# Designing a minibinder for an oxidoreductase

How can a small protein fit a site that is both greasy and polar? On this oxidoreductase, tyrosine and tryptophan rings offer surfaces to pack against, but they lie among backbone groups that need hydrogen bonds and arginines that carry positive charge. All structures and binding effects here are computed rather than measured, so they may be mistaken.

Target sequence: MTASHSASHSVSDIAGTQGIAGTPGPRSPLGRTPLGSLSVSPLSLGGNVFGWTADEATSFAVLDAYVAGGGNFIDTADAYSYWVPGNKGGESETVIGNWLASRGNRSEVVIATKVGALPEYKGLSPATIKAAVDASLTRLRTDYIDLYYTHYDDESVEVPEFLTALDDLVRAGKVREIAASNISAQRLEESLACSAREGLARYVALQPHYNLVSRDTYEGELAEVAARHDLAAVPYYALASGFLTGKYRPGTPVDSARSGGAAKYADTDRGRRVLRALDTVATAHEAELATVALAWLAGRPTVAAPIASARMVEQLPALLAVGDVTLTEDELKLLGEASA

Starting minibinder: SEVLEILLALLDSSLGKYFQYFLKRYFEERGMSVPSSSKASLKAMLSSLSEDELEEILAEMAMYIDIMLEHANGDPDDFESADSDDDDDFDSSS

This is the structural model for those sequences.
């Protein structure tokens, strides 16, 4: 039985969600943007915290609040969260799957997951892809995935081999759309050409490293390939490990490992310029720095939705506020010049 | 070596428990015996390795860090640092 989707009944009515005294009135619902055949909110919720820093009850509250705020685009992976002592991988997918079963809302959300980074299912051999997708479907408690990423490229596997395996999943109805993460412009172009030549499913999206202090990781050849082929970019590290929230200022002591590398940006001329520009723009919008950074990123050519996580409900307002911020041309110029 | 110093510092960091677990599995998968997964035992093992082996470990650990942090919303307290007095207010057991 092919999975049945109806976009007509998938959208939660969030117009009634209320602001509290001292805040603006109800938030505007997030819009939707195309991503292949999918329709996604312009903020993707990162799932690496589910089963790691957010237990199941907290994860459910976060997921509920994200959907109530107009989000529909949930990003996970079979690798999440195998780094936690005692975990084996798949914990995030399991939590999400339990939420889907509990809420009965599978058709209302877009579930994206990934293959290739979990050690038990490492790489992109056809056998690995076929086994990994079935494990993911079991943990997610669903018979289909909306968007399936290769988490990392695997240059030991020929492009036609892994694309044929992915195409088989699409034809079987296990996956609706395929996408790539952590891939070179040349391999992405080769993959797109292979799909066109062989009549295989094609990538519709890319998950690149891209943010206000890391533009050269995407802008250039990779972004040009994405634009030529109408790929949607879904950037990760969207807040530069927290640097773009303003928490790591020059002269603030931080444990370097705890910061995830965010502190290194504070000691650069570009990092300082970006924070000053974010301060200016955030003040003008009465918004958090994170909100402005995500709004800038969401407005970049090819970008459909940046990804960010929340381990507790209180972290969601700054993320969801991206839907309330429209940057002016002068603000875009300020941020663009500061981040160059 | 600089690589060795980086790896030892990661083990002593507020995220050190994740790197301990990474190294435990890394050595087990390769049949490399360590007396225990304690920080001291892992540091001793790292100190005995060649520069090429240390560079391979650092490269794999860099990917591990990227996967762990790729969704970070910018609050380092999201990583459950139990060793920091600054984080006690957010130890919500969730």
């Amino acid at each position: 039985m092919t999975a049945s989707h109806s976009a007509s009944h998938s959208v939660s009515d969030i117009a009634g969600t209320q602001g509290i005294a001292g805040t603006p009135g109800p938030r505007s619902p997030l819009g939707r943007t195309p991503l292949g055949s999918l329709s996604v909110s312009p903020l993707s919720l990162g799932g690496n915290v589910f089963g790691w820093t957010a237990d199941e009850a907290t994860s459910f509250a976060v997921l509920d609040a994200y959907v109530a705020g107009g989000g529909n685009f949930i990003d996970t992976a079979d690798a999440y969260s195998y780094w936690v002592p005692g975990n084996k991988g798949g914990e995030s997918e399991t939590v999400i799957g339990n939420w889907l079963a509990s809420r009965g809302n599978r058709s209302e959300v877009v579930i994206a997951t990934k293959v290739g980074a979990l050690p038990e299912y490492k790489g992109l051999s056809p056998a690995t892809i076929k086994a990994a997708v079935d494990a993911s479907l079991t943990r997610l408690r669903t018979d289909y995935i909306d968007l399936y990423y290769t988490h990392y490229d695997d240059e030991s596997v020929e492009v036609p081999e892994f694309l044929t395996a992915l195409d088989d999943l699409v034809r079987a109805g296990k996956v609706r759309e395929i996408a790539a993460s952590n891939i070179s412009a040349q391999r992405l172009e080769e993959s797109l050409a292979c799909s066109a030549r062989e009549g295989l499913a094609r990538y519709v999206a890319l998950q690149p490293h891209y943010n206000l202090v890391s533009r050269d990781t995407y802008e250039g050849e990779l972004a040009e390939v994405a634009a030529r082929h109408d790929l949607a970019a879904v950037p990760y590290y969207a807040l530069a490990s927290g640097f773009l929230t303003g928490k790591y200022r020059p002269g603030t002591p931080v444990d370097s490992a705890r910061s995830g590398g965010a502190a290194k940006y504070a000691d650069t001329d570009r990092g300082r310029r970006v924070l000053r520009a974010l301060d200016t723009v955030a003040t003008a919008h009465e918004a958090e720095l994170a909100t402005v950074a995500l709004a800038w990123l969401a407005g970049r050519p090819t970008v459909a939705a940046p990804i960010a996580s929340a381990r507790m409900v209180e972290q969601l307002p700054a993320l969801l506020a991206v839907g309330d911020v429209t940057l002016t041309e002068d603000e875009l110029k300020l941020l663009g010049e500061a981040s160059a | 070596s600089e690589v060795l110093e980086i790896l030892l510092a990661l083990l002593d960091s507020s995220l050190g428990k994740y790197f301990q677990y990474f190294l435990k599995r890394y050595f087990e998968e390769r049949g490399m015996s360590v007396p225990s997964s304690s920080k001291a035992s892992l540091k001793a093992m790292l100190s005995s390795l060649s520069e090429d082996e240390l560079e391979e470990i650092l490269a794999e650990m860099a990917m591990y860090i990227d996967i762990m942090l790729e969704h970070a919303n910018g609050d380092p307290d999201d990583f459950e640092s139990a060793d920091s007095d600054d984080d006690d207010d957010f130890d919500s057991s969730s």

Each candidate mutates the best design so far.

## 1. I67V and E80L

Do I67V and E80L damage binding to the target? They don't; predicted binding is stable. In binder helix 4, the smaller valine still reaches isoleucine's partners, target Y80, W83, H151 and Y152. Binder position 80 only grazes the target either way. Neither mutation is kept.

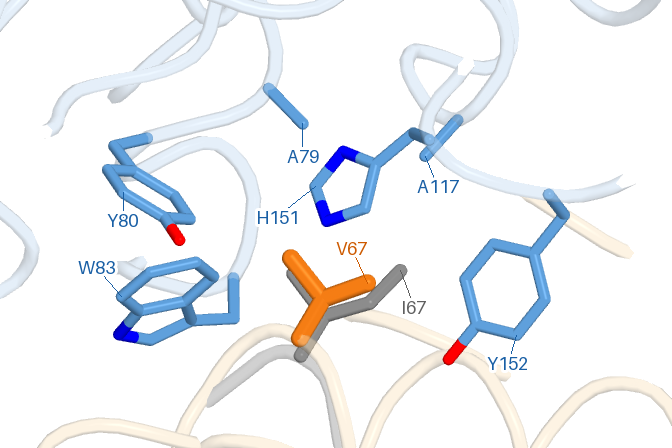
I67V near target Y80, W83, H151 and Y152, with the old side chain gray, the new one orange and target residues blue. Throughout, dashed lines are the polar contacts of just the one model drawn; the description keeps to bonds found in a majority of the models.

## 2. Y21P, Y64H and D77I

Is this binder improved by Y21P, Y64H and D77I? It appears not; predicted binding worsens sharply, and no reliable placement emerges. Both original tyrosines lie against target W83, while binder D77 pairs with target R258. Proline may also distort helix 2, though the three effects cannot be separated.

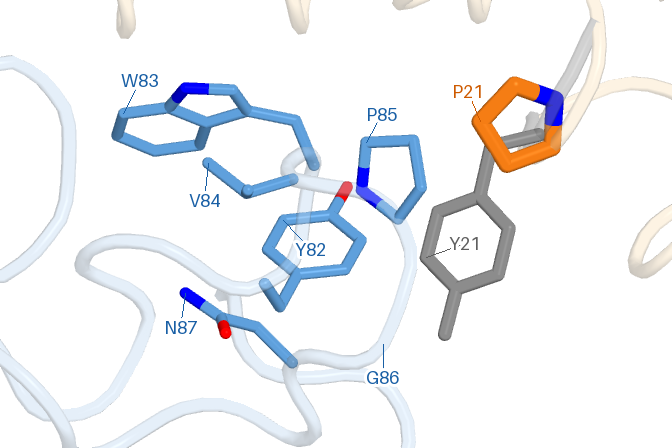
Y21P laid onto the earlier pose, near target W83, V84 and P85.

## 3. R25W, I67M and E80Y

Do R25W, I67M and E80Y disrupt association with the target? Yes, modelled association is severely disrupted, leaving the new contacts uncertain. Binder R25 normally hydrogen-bonds to the backbone of target Y82. Tryptophan may forfeit that bond, or methionine may fit isoleucine's aromatic pocket poorly.

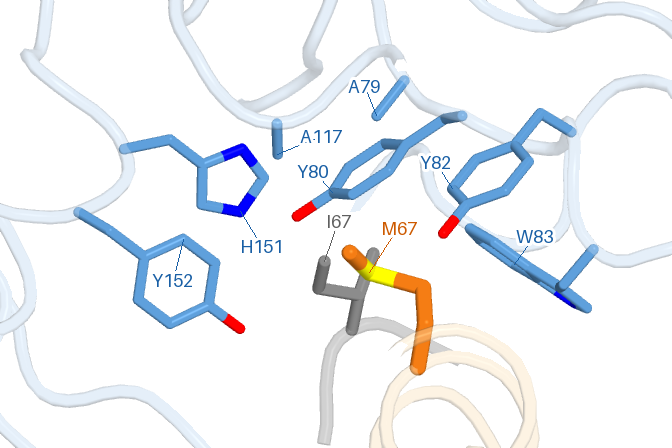
I67M among target Y80, W83, H151 and Y152.

## 4. S13K, N73L and S92D

Can you tell me whether S13K, N73L and S92D damage the interface? Yes, binding is expected to suffer greatly, with no dependable bound arrangement. The two serines contribute little contact, whereas binder N73 hydrogen-bonds to target Q315 and the S309 backbone. Leucine's side chain cannot do that, which may contribute.

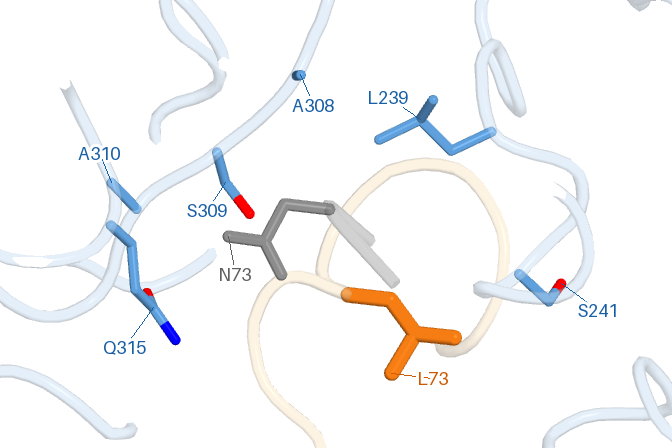
N73L laid onto the earlier pose, near target S309 and Q315.

## 5. H71L, D77K and S93H

Do H71L, D77K and S93H damage binding? They do; predicted binding falls steeply, and the binder's position becomes unclear. Its loop residue H71 originally hydrogen-bonds with target G47, N48, D75, Y80 and S309. Leucine probably leaves some of these unsatisfied, while lysine at 77 could repel the aspartate's former partner, target R258.

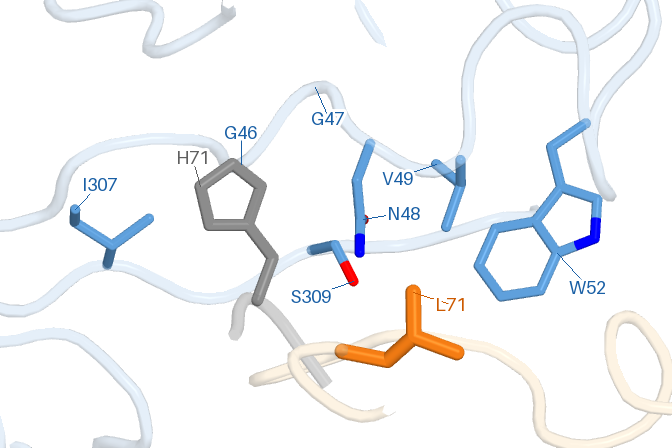
H71L laid onto the earlier pose, near target G47, N48, I307 and S309.

## 6. I67K and E70K

Is the binder improved by I67K and E70K? Apparently not; modelled binding is far worse, and the binder sits differently. Position 67 leaves its aromatic pocket for target Y82. Position 70 loses all steady contact, including hydrogen bonds to target Y80, H151 and Y237. This region seems ill suited to two positive charges.

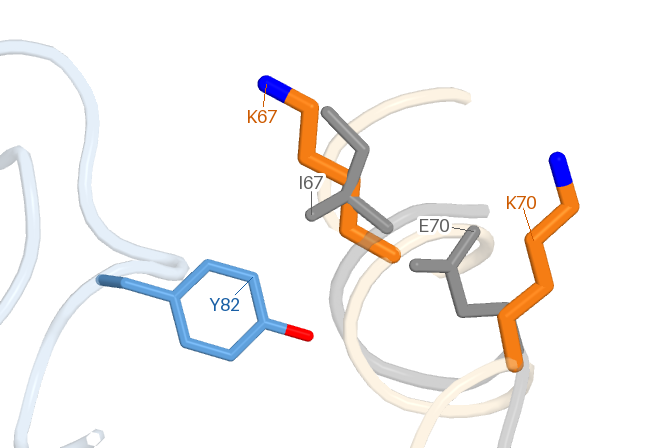
I67K and E70K with target Y82, the old binder laid onto the new pose.

## 7. N73H, G74Q and F90E

Do N73H, G74Q and F90E disrupt association? No, predicted association is essentially unaffected. Binder H73 bonds through its backbone to target G242 and S309, and Q74 engages target T245, Q315 and L319. Binder D75 loses its bond to Q315, perhaps offsetting these gains, and position 90 stays unengaged. The mutations are not retained.

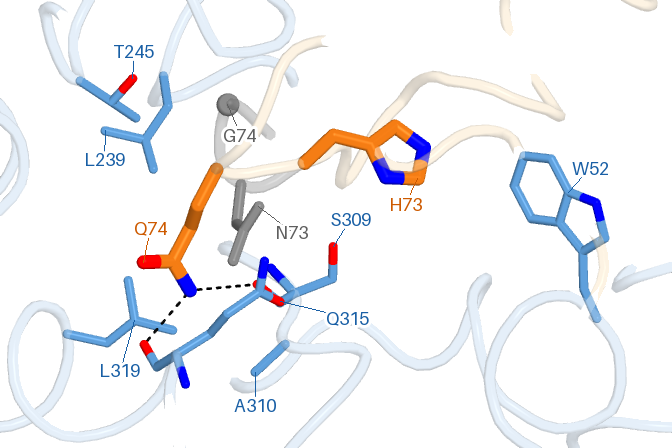
N73H and G74Q near target W52, T245, S309 and Q315.

## 8. S14D, L69F and N73D

Could you say whether S14D, L69F and N73D damage the interface? No damage is predicted; binding likely holds. Binder D14 gains a salt bridge to target R258 but approaches the like-charged D255. F69 adds packing against target W52, while D73 trades hydrogen bonds for contact with target L239. Gains and losses may cancel, and the starting design remains the best so far.

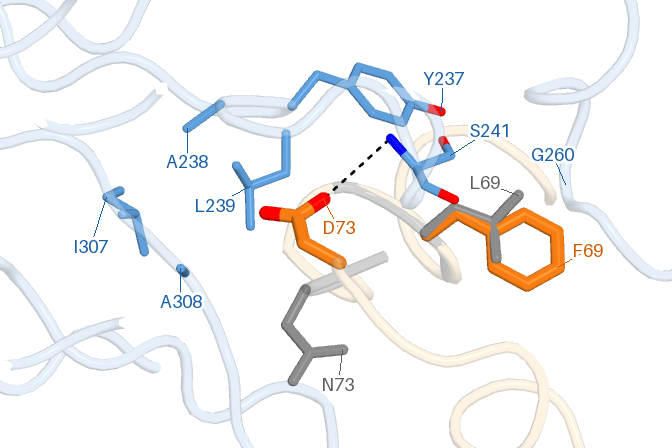
N73D and L69F near target Y237, L239 and G260.

## 9. R25G, D78Q and S93Q

Do R25G, D78Q and S93Q harm binding? They do; computed binding suffers heavily, with no trustworthy pose. Glycine removes the side chain that holds target Y82 and may loosen helix 2. Glutamine at 78 lacks the charge for the original salt bridge to target R311. Either could matter, whereas binder S93 has no lasting contact to lose.

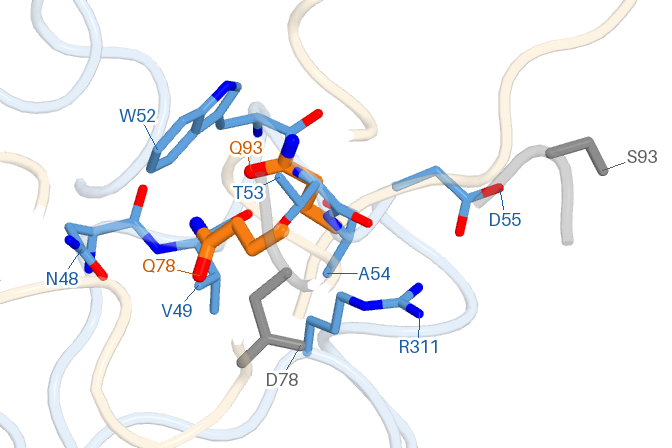
D78Q and S93Q laid onto the earlier pose, with target W52, T53 and R311.

## 10. Y18L, I67D and D77V

Is the design improved by Y18L, I67D and D77V? It appears not; predicted binding is much poorer, and the new contacts cannot be established. Binder Y18 ordinarily hydrogen-bonds to target W52 and covers W83, V84 and P85. Losing that ring, burying a charge at 67 and giving up the salt bridge to target R258 are all plausible costs.

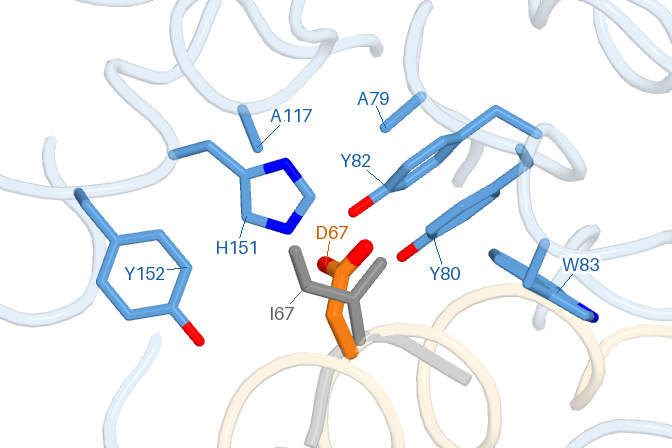
I67D laid onto the earlier pose, among target Y80, W83, H151 and Y152.

## 11. S93N and S94G

Do S93N and S94G disrupt association? No, modelled association hardly changes. These last two binder residues have no stable hold on the target before or after, which probably explains the tolerance. Neither mutation is carried forward.

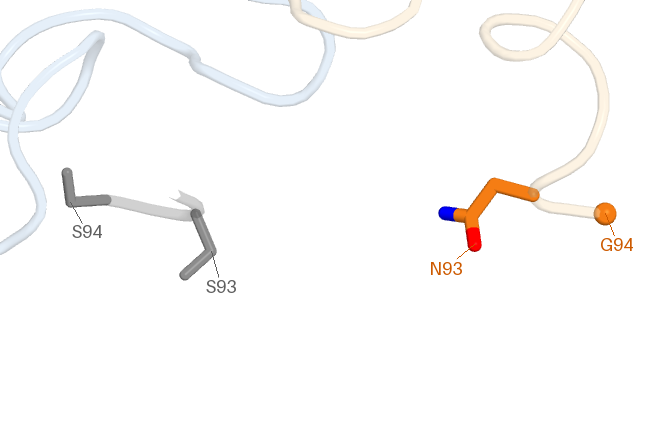
S93N and S94G, the old binder laid onto the new pose, with no target residue close enough to draw.

## 12. L69Y and F79E

Would you be able to tell me whether L69Y and F79E damage the interface? No damage appears; they are predicted to benefit binding, and both enter the best design so far. In helix 4, Y69 keeps leucine's contacts with target Y237 and G260 and adds S259. Position 79 leaves target W52 and only brushes R311.

Elsewhere, binder Y64 shifts from target W83 toward A117 and P119. The broader ring at 69 or an acid near the arginine could help, but neither is tested alone.

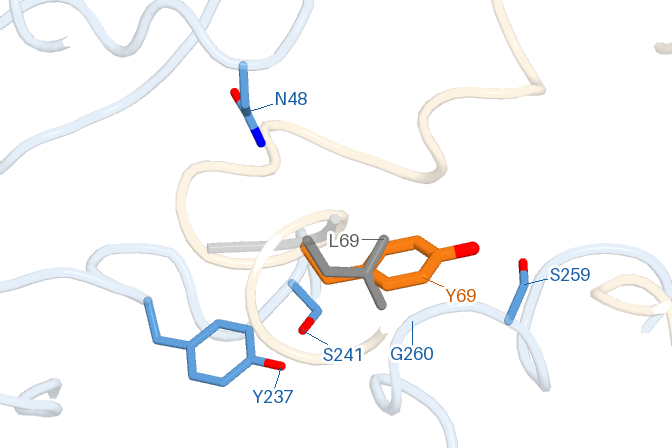
L69Y beside target Y237, S259 and G260.

## 13. Y64W, A72D and E79D

Do Y64W, A72D and E79D damage binding? They don't; predicted binding improves, and all three are kept. In helix 4, W64 gives up tyrosine's hydrogen bond to the target A117 backbone but adds A79 and W83 to its packing against Y82 and P119. Binder Y69 now meets target W52.

D72 rests against target S241 as alanine does, and D79 has no persistent partner. Tryptophan's larger surface is therefore a reasonable, though unproven, explanation.

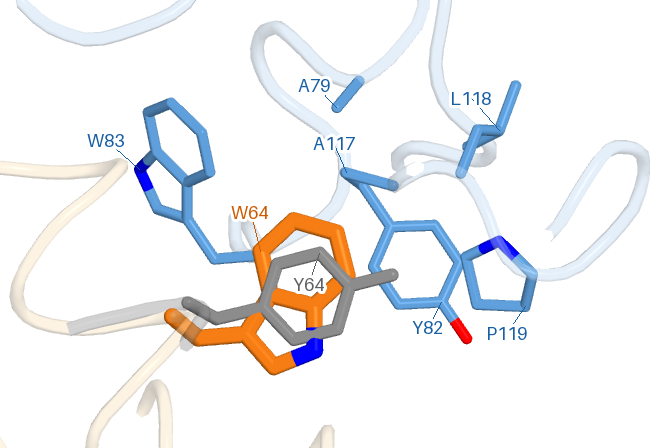
Y64W among target A79, Y82, W83 and P119.

## 14. E29F and H71Q

Is this binder improved by E29F and H71Q? It appears not; predicted binding worsens, so both are dropped. Q71 preserves hydrogen bonds to target D75, Y80 and S309 and adds others to the G47 and N48 backbone, but loses packing against Y236 and A308. Binder position 29 makes no steady contact either way. Histidine's ring may fit better, although the contacts do not clearly explain the decline.

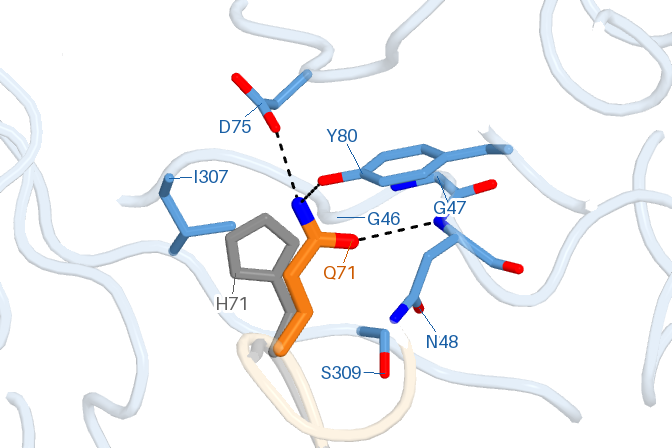
H71Q among target N48, D75, Y80 and S309.

## What does this target want from a binder?

Candidate 13 is the best overall. It carries Y64W, L69Y, A72D and F79D relative to the start, and its predicted binding is far better.

Final sequence: SEVLEILLALLDSSLGKYFQYFLKRYFEERGMSVPSSSKASLKAMLSSLSEDELEEILAEMAMWIDIMYEHDNGDPDDDESADSDDDDDFDSSS

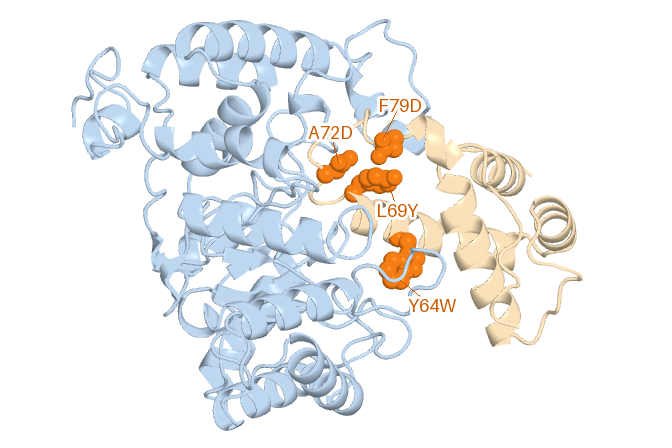
The final complex, with the target pale blue, the binder pale orange and side chains that differ from the start as orange spheres.

The predictions favor aromatic and nonpolar side chains against the target's rings. Binder Y18 and Y21 cover the loop around target V84 and P85, while W64, I67, M68 and Y69 pack along target W52, Y80, Y82 and W83. Valine also appears acceptable at 67.

They also favor well-matched polar groups: binder E70 and H71 bonding to target Y80, binder R25 reaching the target Y82 backbone, and acids at binder 78 and 80 facing target R311 and R258. The last two binder residues seem to matter little.

Because every candidate combines mutations, the cautions are inferences. The predictions argue against charge at binder 67, lysine at 70, replacing H71, leucine at 73, proline or glycine in helix 2, and stripping away the acids that face the target's arginines.